Q: What is the target, and where is the site?

A: It is an S4 domain-containing protein from Francisella tularensis, possibly just one domain of it. The site combines strand residues near the N-terminus, neighboring loop and helix residues, and an acidic patch on another strand.

Q: Here is the target sequence: SNRFHQNIIMHPKEAGKRIDVAINEHFEHFSRAQIQKWLKEGSITVNGRATKTKHIVLGDEEVEINIDLLPTNVLIDEDINLKINFEDDDIIVIDKPVNM

And the starting nanobody: QVQLQESGGGLVQAGGSLRLSCTASGRIDSIYRMGWFRQAPGKEREFVATVSWFTGITDYADSVKGRFTISRDNAKNTVYLQMNSLKPEDTAVYYCAAINYGTLGRSREPDYWGQGTQVTVSS

A model of the two together, with the target as the first chain:
């Protein structure tokens, strides 16, 4: 299955971080750009609602991530890292960003 | 790691009262919620009550609302379950449980369990 469904309960010690940064620290193999996209489209919710990528963590937020990991949705790092992933015996090539 | 130790179980007549305690030790700063589950013979373990460690927000199973009260003493790292108006149907092993902050799976299953304490309500 390519379904990724996880929950995070944000600790008060994470207060002050942007939500996209905090989520990325919990799931470091996703890029921040991908996390930002999922937040914008509501595939990641905070306390049951869509939230801006710049939301500042306070603590006790429940973050729900419920996404399909299709080959076209795997790891795009817009901070210029080229990554190659293998998933379900498929070769997944992550294109290097051409322009930011 | 968190260790949970229950106490206060026993034998009580229907209509009576009993107070359970659960003390947490170890990395207790990671605890988000603590609560109680119970398992009667031949049945699946079921939720009873929970309390959020920092906010104090509580929740109860419908079968115990109005009869059971969960509370916490943060200074003693302890939660309590006050059980009033006990019924034979409340007979079970009662387990303390804790949920940590951080990544959970698809459902909110407790991260830590106590060993359980027997509550027996005679008719």
């Amino acid at each position: 299955s390519n379904r990724f469904h996880q929950n995070i309960i944000m600790h008060p010690k994470e207060a002050g971080k942007r939500i996209d940064v905090a989520i990325n620290e919990h799931f470091e193999h996703f890029s921040r750009a991908q996390i930002q996209k999922w937040l914008k489209e509501g595939s990641i919710t905070v306390n049951g609602r869509a939230t801006k990528t710049k939301h500042i963590v306070l603590g006790d937020e429940e973050v729900e991530i419920n996404i399909d990991l299709l080959p076209t949705n795997v790891l795009i790092d817009e901070d210029i890292n080229l990554k190659i992933n293998f998933e379900d015996d498929d070769i997944i090539v992550i294109d290097k960003p051409v322009n930011m | 790691q968190v260790q949970l130790q229950e106490s206060g179980g026993g034998l009580v007549q229907a209509g009576g009262s009993l107070r359970l305690s659960c003390t947490a030790s170890g990395r207790i700063d990671s605890i988000y919620r603590m609560g109680w589950f119970r398992q009667a013979p031949g049945k699946e373990r079921e939720f009873v009550a929970t309390v959020s460690w920092f906010t104090g927000i509580t929740d109860y199973a419908d079968s115990v609302k109005g009869r059971f009260t969960i509370s916490r003493d943060n200074a003693k790292n302890t939660v309590y379950l006050q059980m009033n108006s006990l019924k034979p149907e409340d007979t079970a092993v009662y387990y303390c449980a804790a949920i940590n902050y951080g990544t959970l799976g698809r459902s909110r299953e407790p991260d830590y369990w106590g060993q359980g304490t027997q509550v027996t309500v005679s008719s």

How do they meet?

A: All structures and outcomes here are computed, with no measurement behind them. Numbering is sequential along each chain.

The binder's CDR3 follows a target strand, with Gly102 and Leu104 making backbone hydrogen bonds to target Ile9 and Asn7. Binder Tyr101 lies against target Ile9 through Pro12 and hydrogen-bonds to target Asp60. Binder Asp29 and Arg108 form salt bridges with target Lys13 and Glu62, respectively.

Q: I'm tempted to drop Ser52Arg. Would I miss a better binder than the parent sequence, meaning the best so far?

A: No, it is predicted to bind about the same. In CDR2, Ser52 has no steady target contact, and arginine only grazes target Asp60. The charges are complementary, but no salt bridge forms. The parent sequence stays.

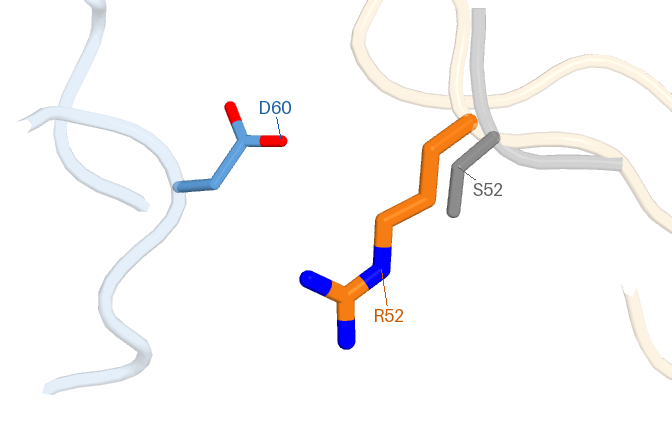
Ser52Arg near target Asp60, with the old side chain gray, the new one orange and target residues blue. Dashes in these pictures mark polar contacts in a single prediction; some don't hold up in repeat predictions, and the text doesn't count them.

Q: How does Phe54Arg compare with the parent sequence?

A: It outperforms it in predicted affinity. Phe54, also in CDR2, makes no lasting contact, whereas arginine rests against target Pro12 and forms a salt bridge with target Asp60. Its long, positively tipped side chain probably suits a nonpolar ring beside an acid. Binder Arg108 also gains packing on target Asn7. This candidate becomes the parent sequence.

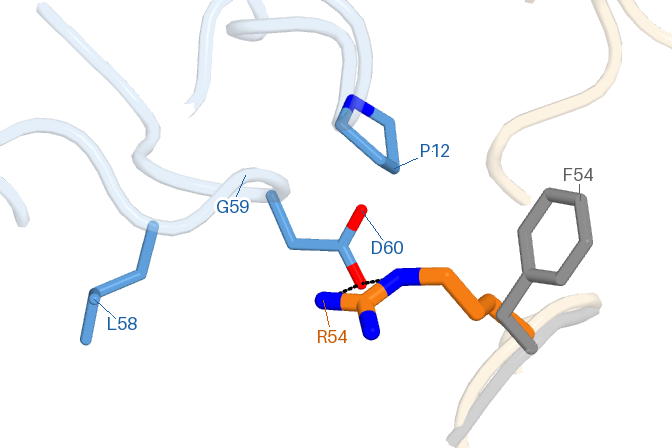
Phe54Arg with target Pro12, Leu58, Gly59 and Asp60, the old binder overlaid on the new pose.

Q: Should I prioritize Thr55Ile with Pro110Leu?

A: No, predicted binding falls. CDR2 position 55 just brushes target Asp60 before and after, and CDR3 position 110 has no steady contact either way. The pose shifts, but the contacts don't explain the loss. Neither edit is kept.

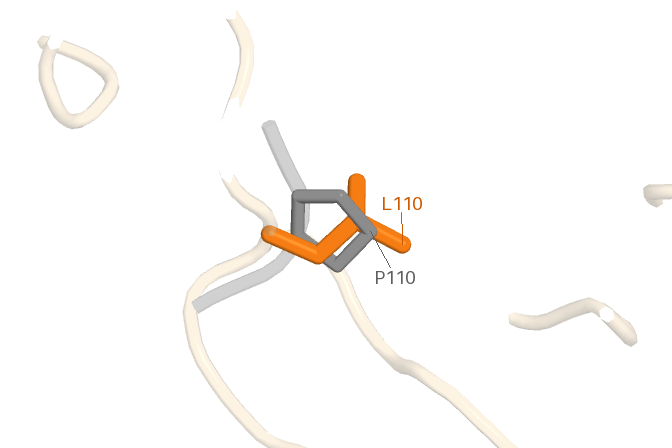
Pro110Leu, the old binder overlaid on the new pose, with no target residue close enough to draw.

Q: True or false: Tyr32Asp, Ser52Arg and Arg108Tyr together cost some binding.

A: False, predicted binding improves. In CDR1, Tyr32 packs against target Ile9, Asp60 and Glu62 and hydrogen-bonds to Glu62. Aspartate keeps only the Ile9 packing and sits near the like-charged Asp60. Arg52, however, now hydrogen-bonds to the target's Asp60 backbone and lies against Glu62 in a salt bridge.

In CDR3, Tyr108 retains the packing on target Asn7, trades the Glu62 salt bridge for a hydrogen bond, and adds packing on target Ile9 and Glu62. Binder Arg33 gains a salt bridge to Glu62, while binder Arg54 and Thr55 settle against Asp60. The acidic patch seems better matched, though this candidate can't apportion credit. All three edits carry forward.

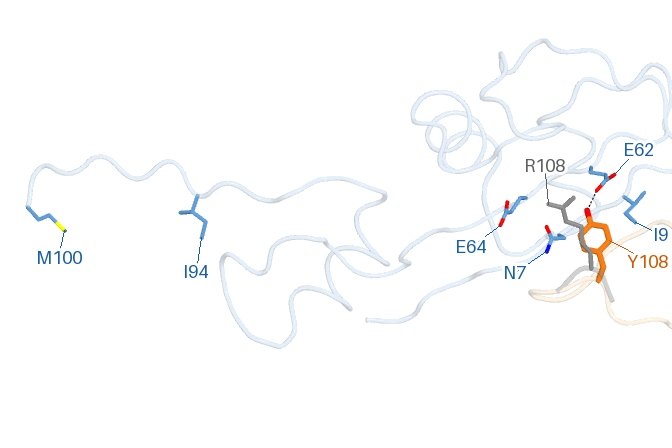
Arg108Tyr with target residues including Asn7, Ile9 and Glu62.

Q: What is the expected effect of Asn100Leu with Leu104Trp?

A: They are expected to diminish binding sharply, leaving no reliable pose. In CDR3, Asn100 only skims target Ile9, while Leu104 pairs its backbone with target Asn7 and packs against Asn7 and Ile9. Tryptophan may be too bulky there, or losing the polar asparagine may disturb the loop. Both are discarded.

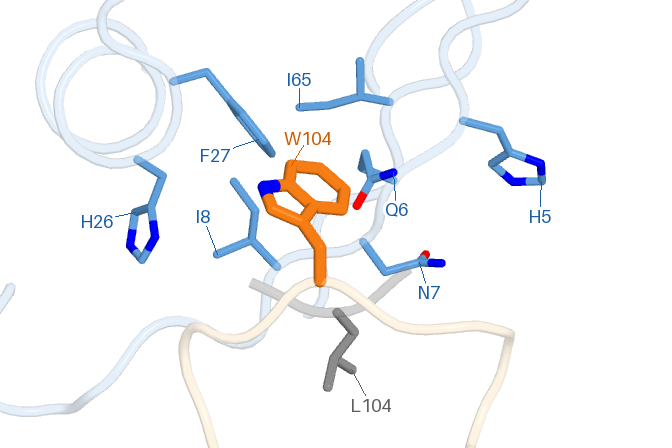
Leu104Trp overlaid on the earlier pose, near target His5 through Ile8, His26 and Phe27.

Q: Do Arg33Tyr, Gly102Ala and Gly105Val make it bind better?

A: No, predicted binding is far worse, and the binder can't be placed with confidence. Tyrosine removes the charge that CDR1's Arg33 offers target Glu62. Gly102 and Gly105 make backbone hydrogen bonds with target Ile9 and Asn7, and added side chains could crowd that pairing. Any of these edits could be responsible, and none is kept.

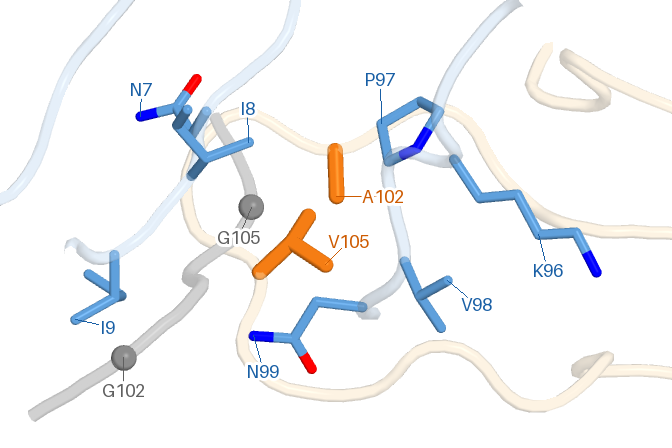
Gly105Val and Gly102Ala with target Asn7 through Ile9 and Lys96 through Asn99.

Q: If I drop Arg54Met with Arg106Asn, do I miss a better binder?

A: No, drop it; predicted binding declines steeply, with no dependable pose. Methionine cannot reproduce Arg54's salt bridge to target Asp60. In CDR3, Arg106 leans on target His5 and hydrogen-bonds through its backbone to target Asn7, and the shorter asparagine may not reach His5. The two effects can't be separated.

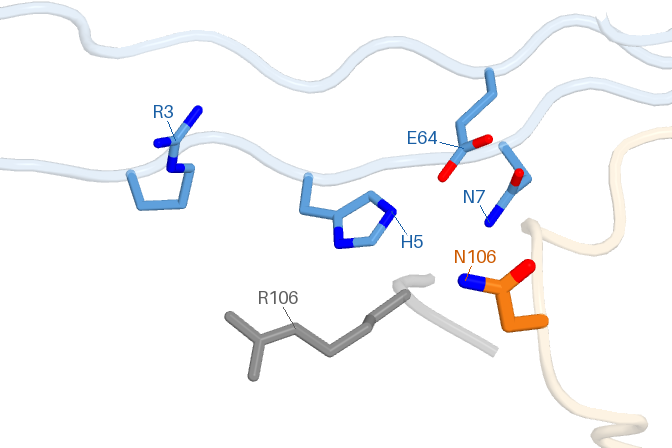
Arg106Asn overlaid on the earlier pose, with target Arg3, His5, Asn7 and Glu64.

Q: How does Arg33Asn with Leu104Asp compare with the parent sequence?

A: It falls far short in predicted affinity and yields no convincing complex. Asparagine cannot keep Arg33's salt bridge to target Glu62, and aspartate puts a charge where Leu104 covers target Asn7 and the nonpolar Ile9. Either could be costly, and the parent sequence stands.

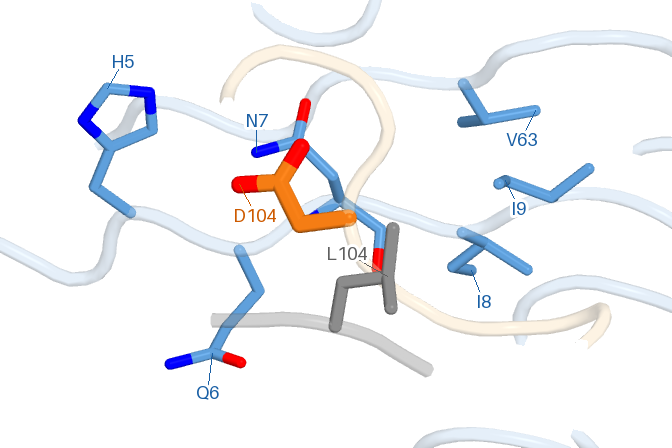
Leu104Asp overlaid on the earlier pose, with target His5 through Ile9 and Val63.

Q: Should I prioritize Asp32Tyr with Arg52Phe?

A: No, predicted binding falls a long way, and the pose becomes uncertain. Tyrosine removes Asp32's like-charge pairing with target Asp60, but phenylalanine offers neither Arg52's salt bridge to target Glu62 nor its hydrogen bond to the Asp60 backbone. Two aromatic rings probably suit this acidic patch poorly. Both edits are set aside.

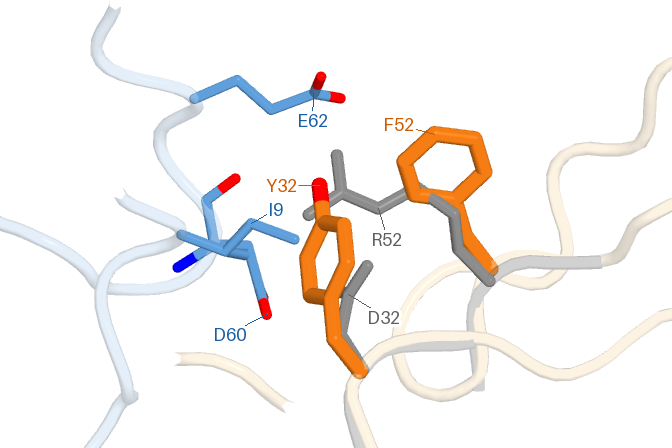
Arg52Phe and Asp32Tyr overlaid on the earlier pose, with target Ile9, Asp60 and Glu62.

Q: True or false: Ile28Val with Trp53Leu costs some binding.

A: False, the model gives it stronger binding. Neither CDR1 position 28 nor CDR2 position 53 touches the target steadily, before or after, so contacts don't explain the gain. Smaller side chains might help the loops settle, but that is a guess. This candidate becomes the parent sequence.

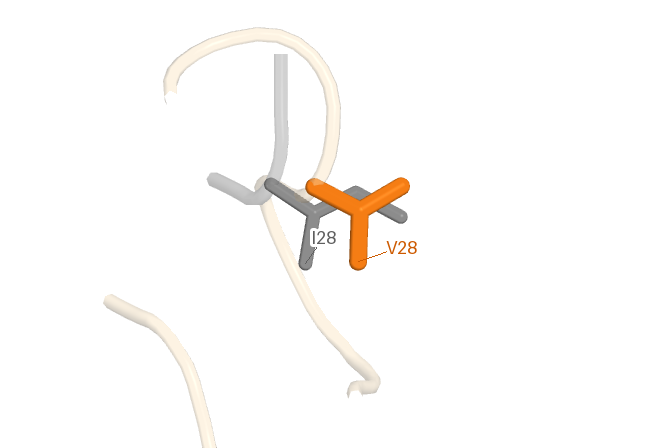
Ile28Val, with no target residue near enough to show.

Q: What is the expected effect of Leu104Ile?

A: Essentially no change in binding is expected. Isoleucine keeps the backbone pairing with target Asn7 and the packing on target Asn7 and Ile9, as suits a nonpolar residue of the same size. Binder Gly105 adds a backbone hydrogen bond to target Gln6, without evident benefit. Leu104 stays.

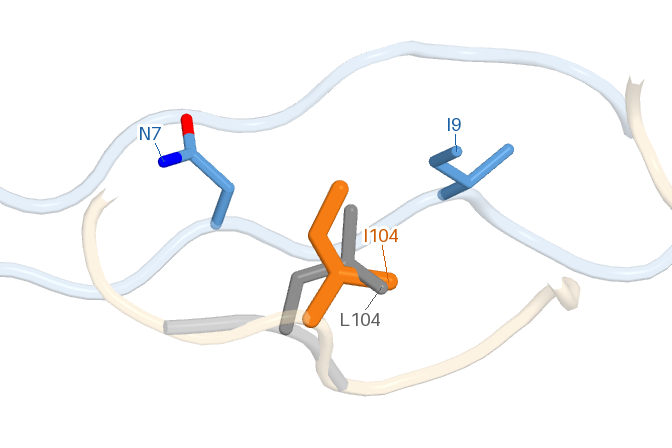
Leu104Ile beside target Asn7 and Ile9.

Q: Does Asp32Tyr alone make it bind better?

A: No, it is predicted to bind worse. Tyrosine keeps the packing on target Ile9, regains packing on target Asp60 and Glu62, and hydrogen-bonds to Glu62. But binder Arg52 loses its hydrogen bond to the Asp60 backbone and its packing on Glu62, and binder Thr55 leaves Asp60.

The ring probably takes space that Arg52 needs, which would also explain why Ser52Arg alone does little while Tyr32 is present. Asp32 stays, despite the nearby like charge.

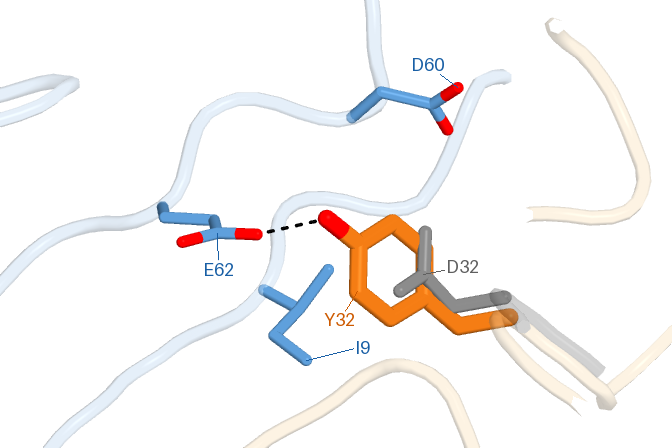
Asp32Tyr with target Ile9, Asp60 and Glu62.

Q: Would dropping Asp29Trp with Arg33Glu mean missing a better binder?

A: No, drop it; predicted binding declines drastically, with no trustworthy pose. In CDR1, Asp29's backbone hydrogen-bonds to target His11, an arrangement that bulky tryptophan could disturb. Glutamate at 33 turns the attraction to target Glu62 into likely repulsion. Every candidate replacing Arg33 fares badly, though each carries other edits too.

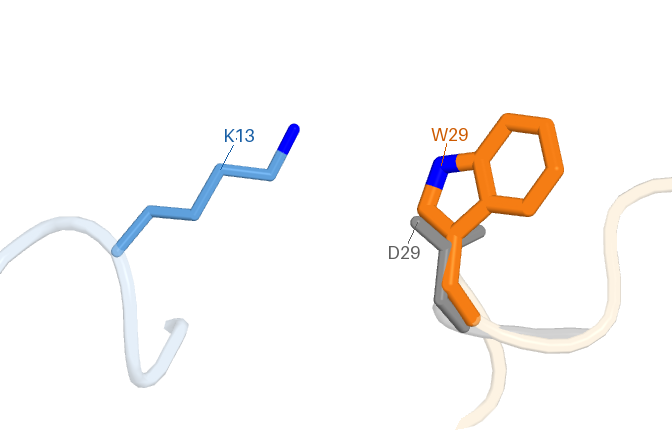
Asp29Trp overlaid on the earlier pose, near target Lys13.

Q: How does Ile57Thr with Leu104Ile compare with the parent sequence?

A: It matches it closely in predicted affinity. CDR2 position 57 has no steady target contact with either side chain, and Ile104 again preserves leucine's backbone pairing and packing at target Asn7 and Ile9. Neither edit is adopted.

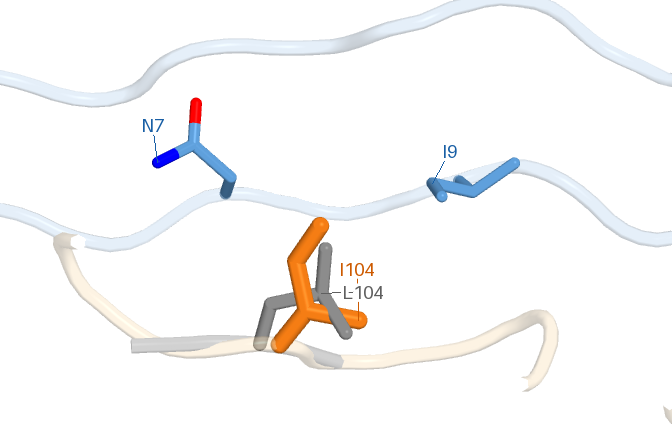
Leu104Ile against target Asn7 and Ile9.

Q: Should I prioritize Ile99Tyr?

A: No, predicted binding drops heavily, and no clear pose emerges. Ile99, early in CDR3, only brushes target Ile9, so lost contact hardly explains this. The larger ring may crowd the interface or reshape the loop that follows the target strand. Ile99 remains.

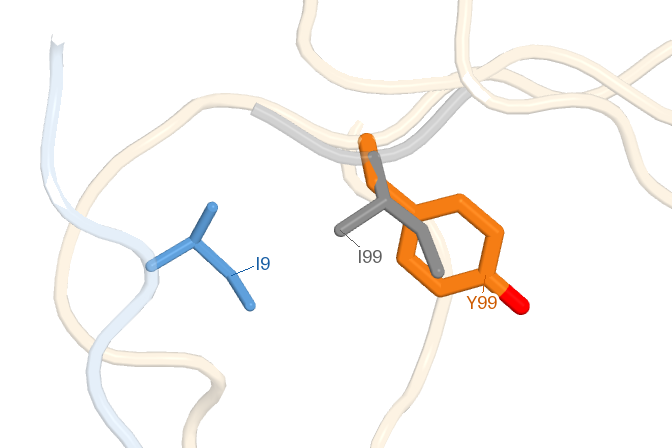
Ile99Tyr near target Ile9.

Q: True or false: Gly102Arg with Tyr108Lys costs some binding.

A: True, much predicted binding is lost, along with any credible pose. Arginine adds bulk where Gly102's backbone pairs with target Ile9, and lysine removes the ring that Tyr108 lays against target Asn7 and Ile9. Position 108 accommodates a positive arginine in earlier designs, so I suspect Gly102Arg more, though it isn't isolated. Both are left out.

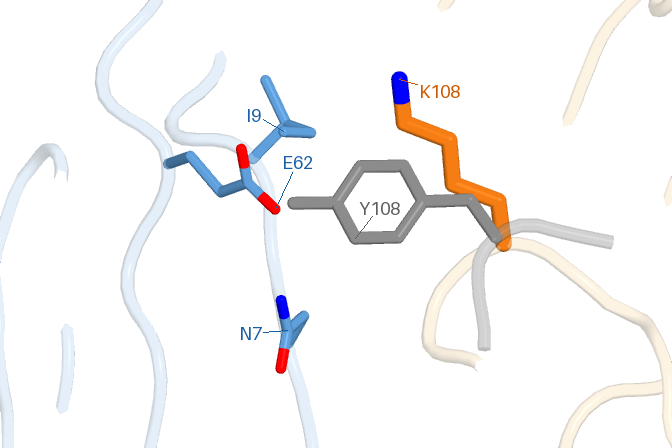
Tyr108Lys with target Asn7, Ile9 and Glu62.

Q: What is the expected effect of Ile57Thr alone?

A: It is expected to leave binding about the same. Neither isoleucine nor threonine makes a steady target contact, so the added polarity probably matters little. The parent sequence is unchanged.

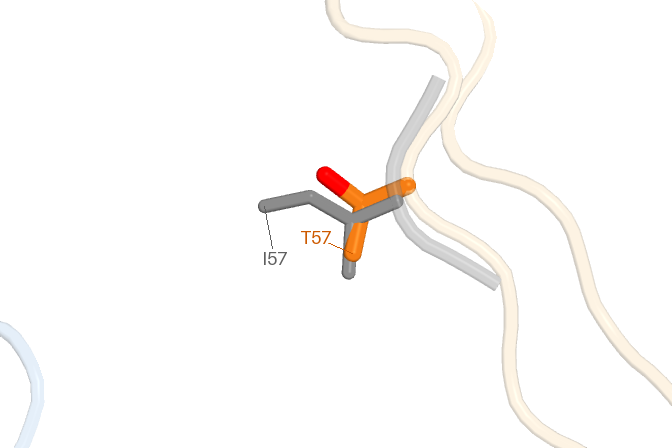
Ile57Thr, with no target residue within drawing range.

Q: Does Ser30Lys make it bind better?

A: No, predicted binding is much worse, and the binder finds no well-defined position. In CDR1, Ser30 only lightly touches target His11, which explains little. A long, positive lysine may fit poorly there or unsettle the loop. Ser30 stays.

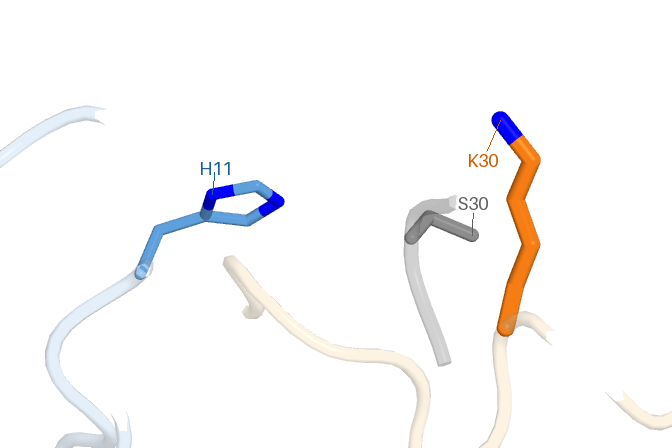
Ser30Lys beside target His11.

Q: Which design is best overall?

A: The one combining Ile28Val, Tyr32Asp, Ser52Arg, Trp53Leu, Phe54Arg and Arg108Tyr. It has a confidently modelled interface and is predicted to bind far better than the start.

Its sequence is: QVQLQESGGGLVQAGGSLRLSCTASGRVDSIDRMGWFRQAPGKEREFVATVRLRTGITDYADSVKGRFTISRDNAKNTVYLQMNSLKPEDTAVYYCAAINYGTLGRSYEPDYWGQGTQVTVSS

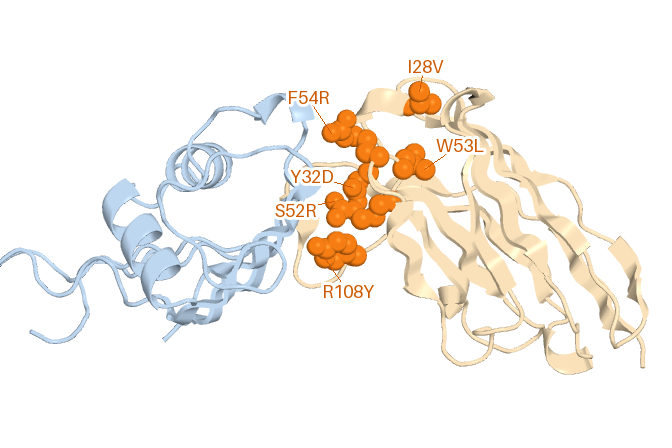
The final complex, target pale blue and binder pale orange, with side chains that differ from the start as orange spheres.

Q: What does this target want from a binder?

A: The predictions favor a CDR3 that pairs its backbone with target Asn7 and Ile9, with glycines at binder positions 102 and 105 and leucine or isoleucine at 104. Around that pairing, binder Tyr101 covers target Ile9 through Pro12, and binder Thr103, Arg106 and Tyr108 pack on target Phe27, His5 and Ile9, respectively. These are features of the best design, and most are not tested singly.

At the acidic patch, the predictions favor binder Arg54 facing target Asp60, and binder Arg33 and Arg52 facing target Glu62, with the small Asp32 apparently leaving room. They disfavor tyrosine at binder positions 32 and 99, lysine at 30 and, less certainly, removing those arginines or adding bulk along the paired backbone.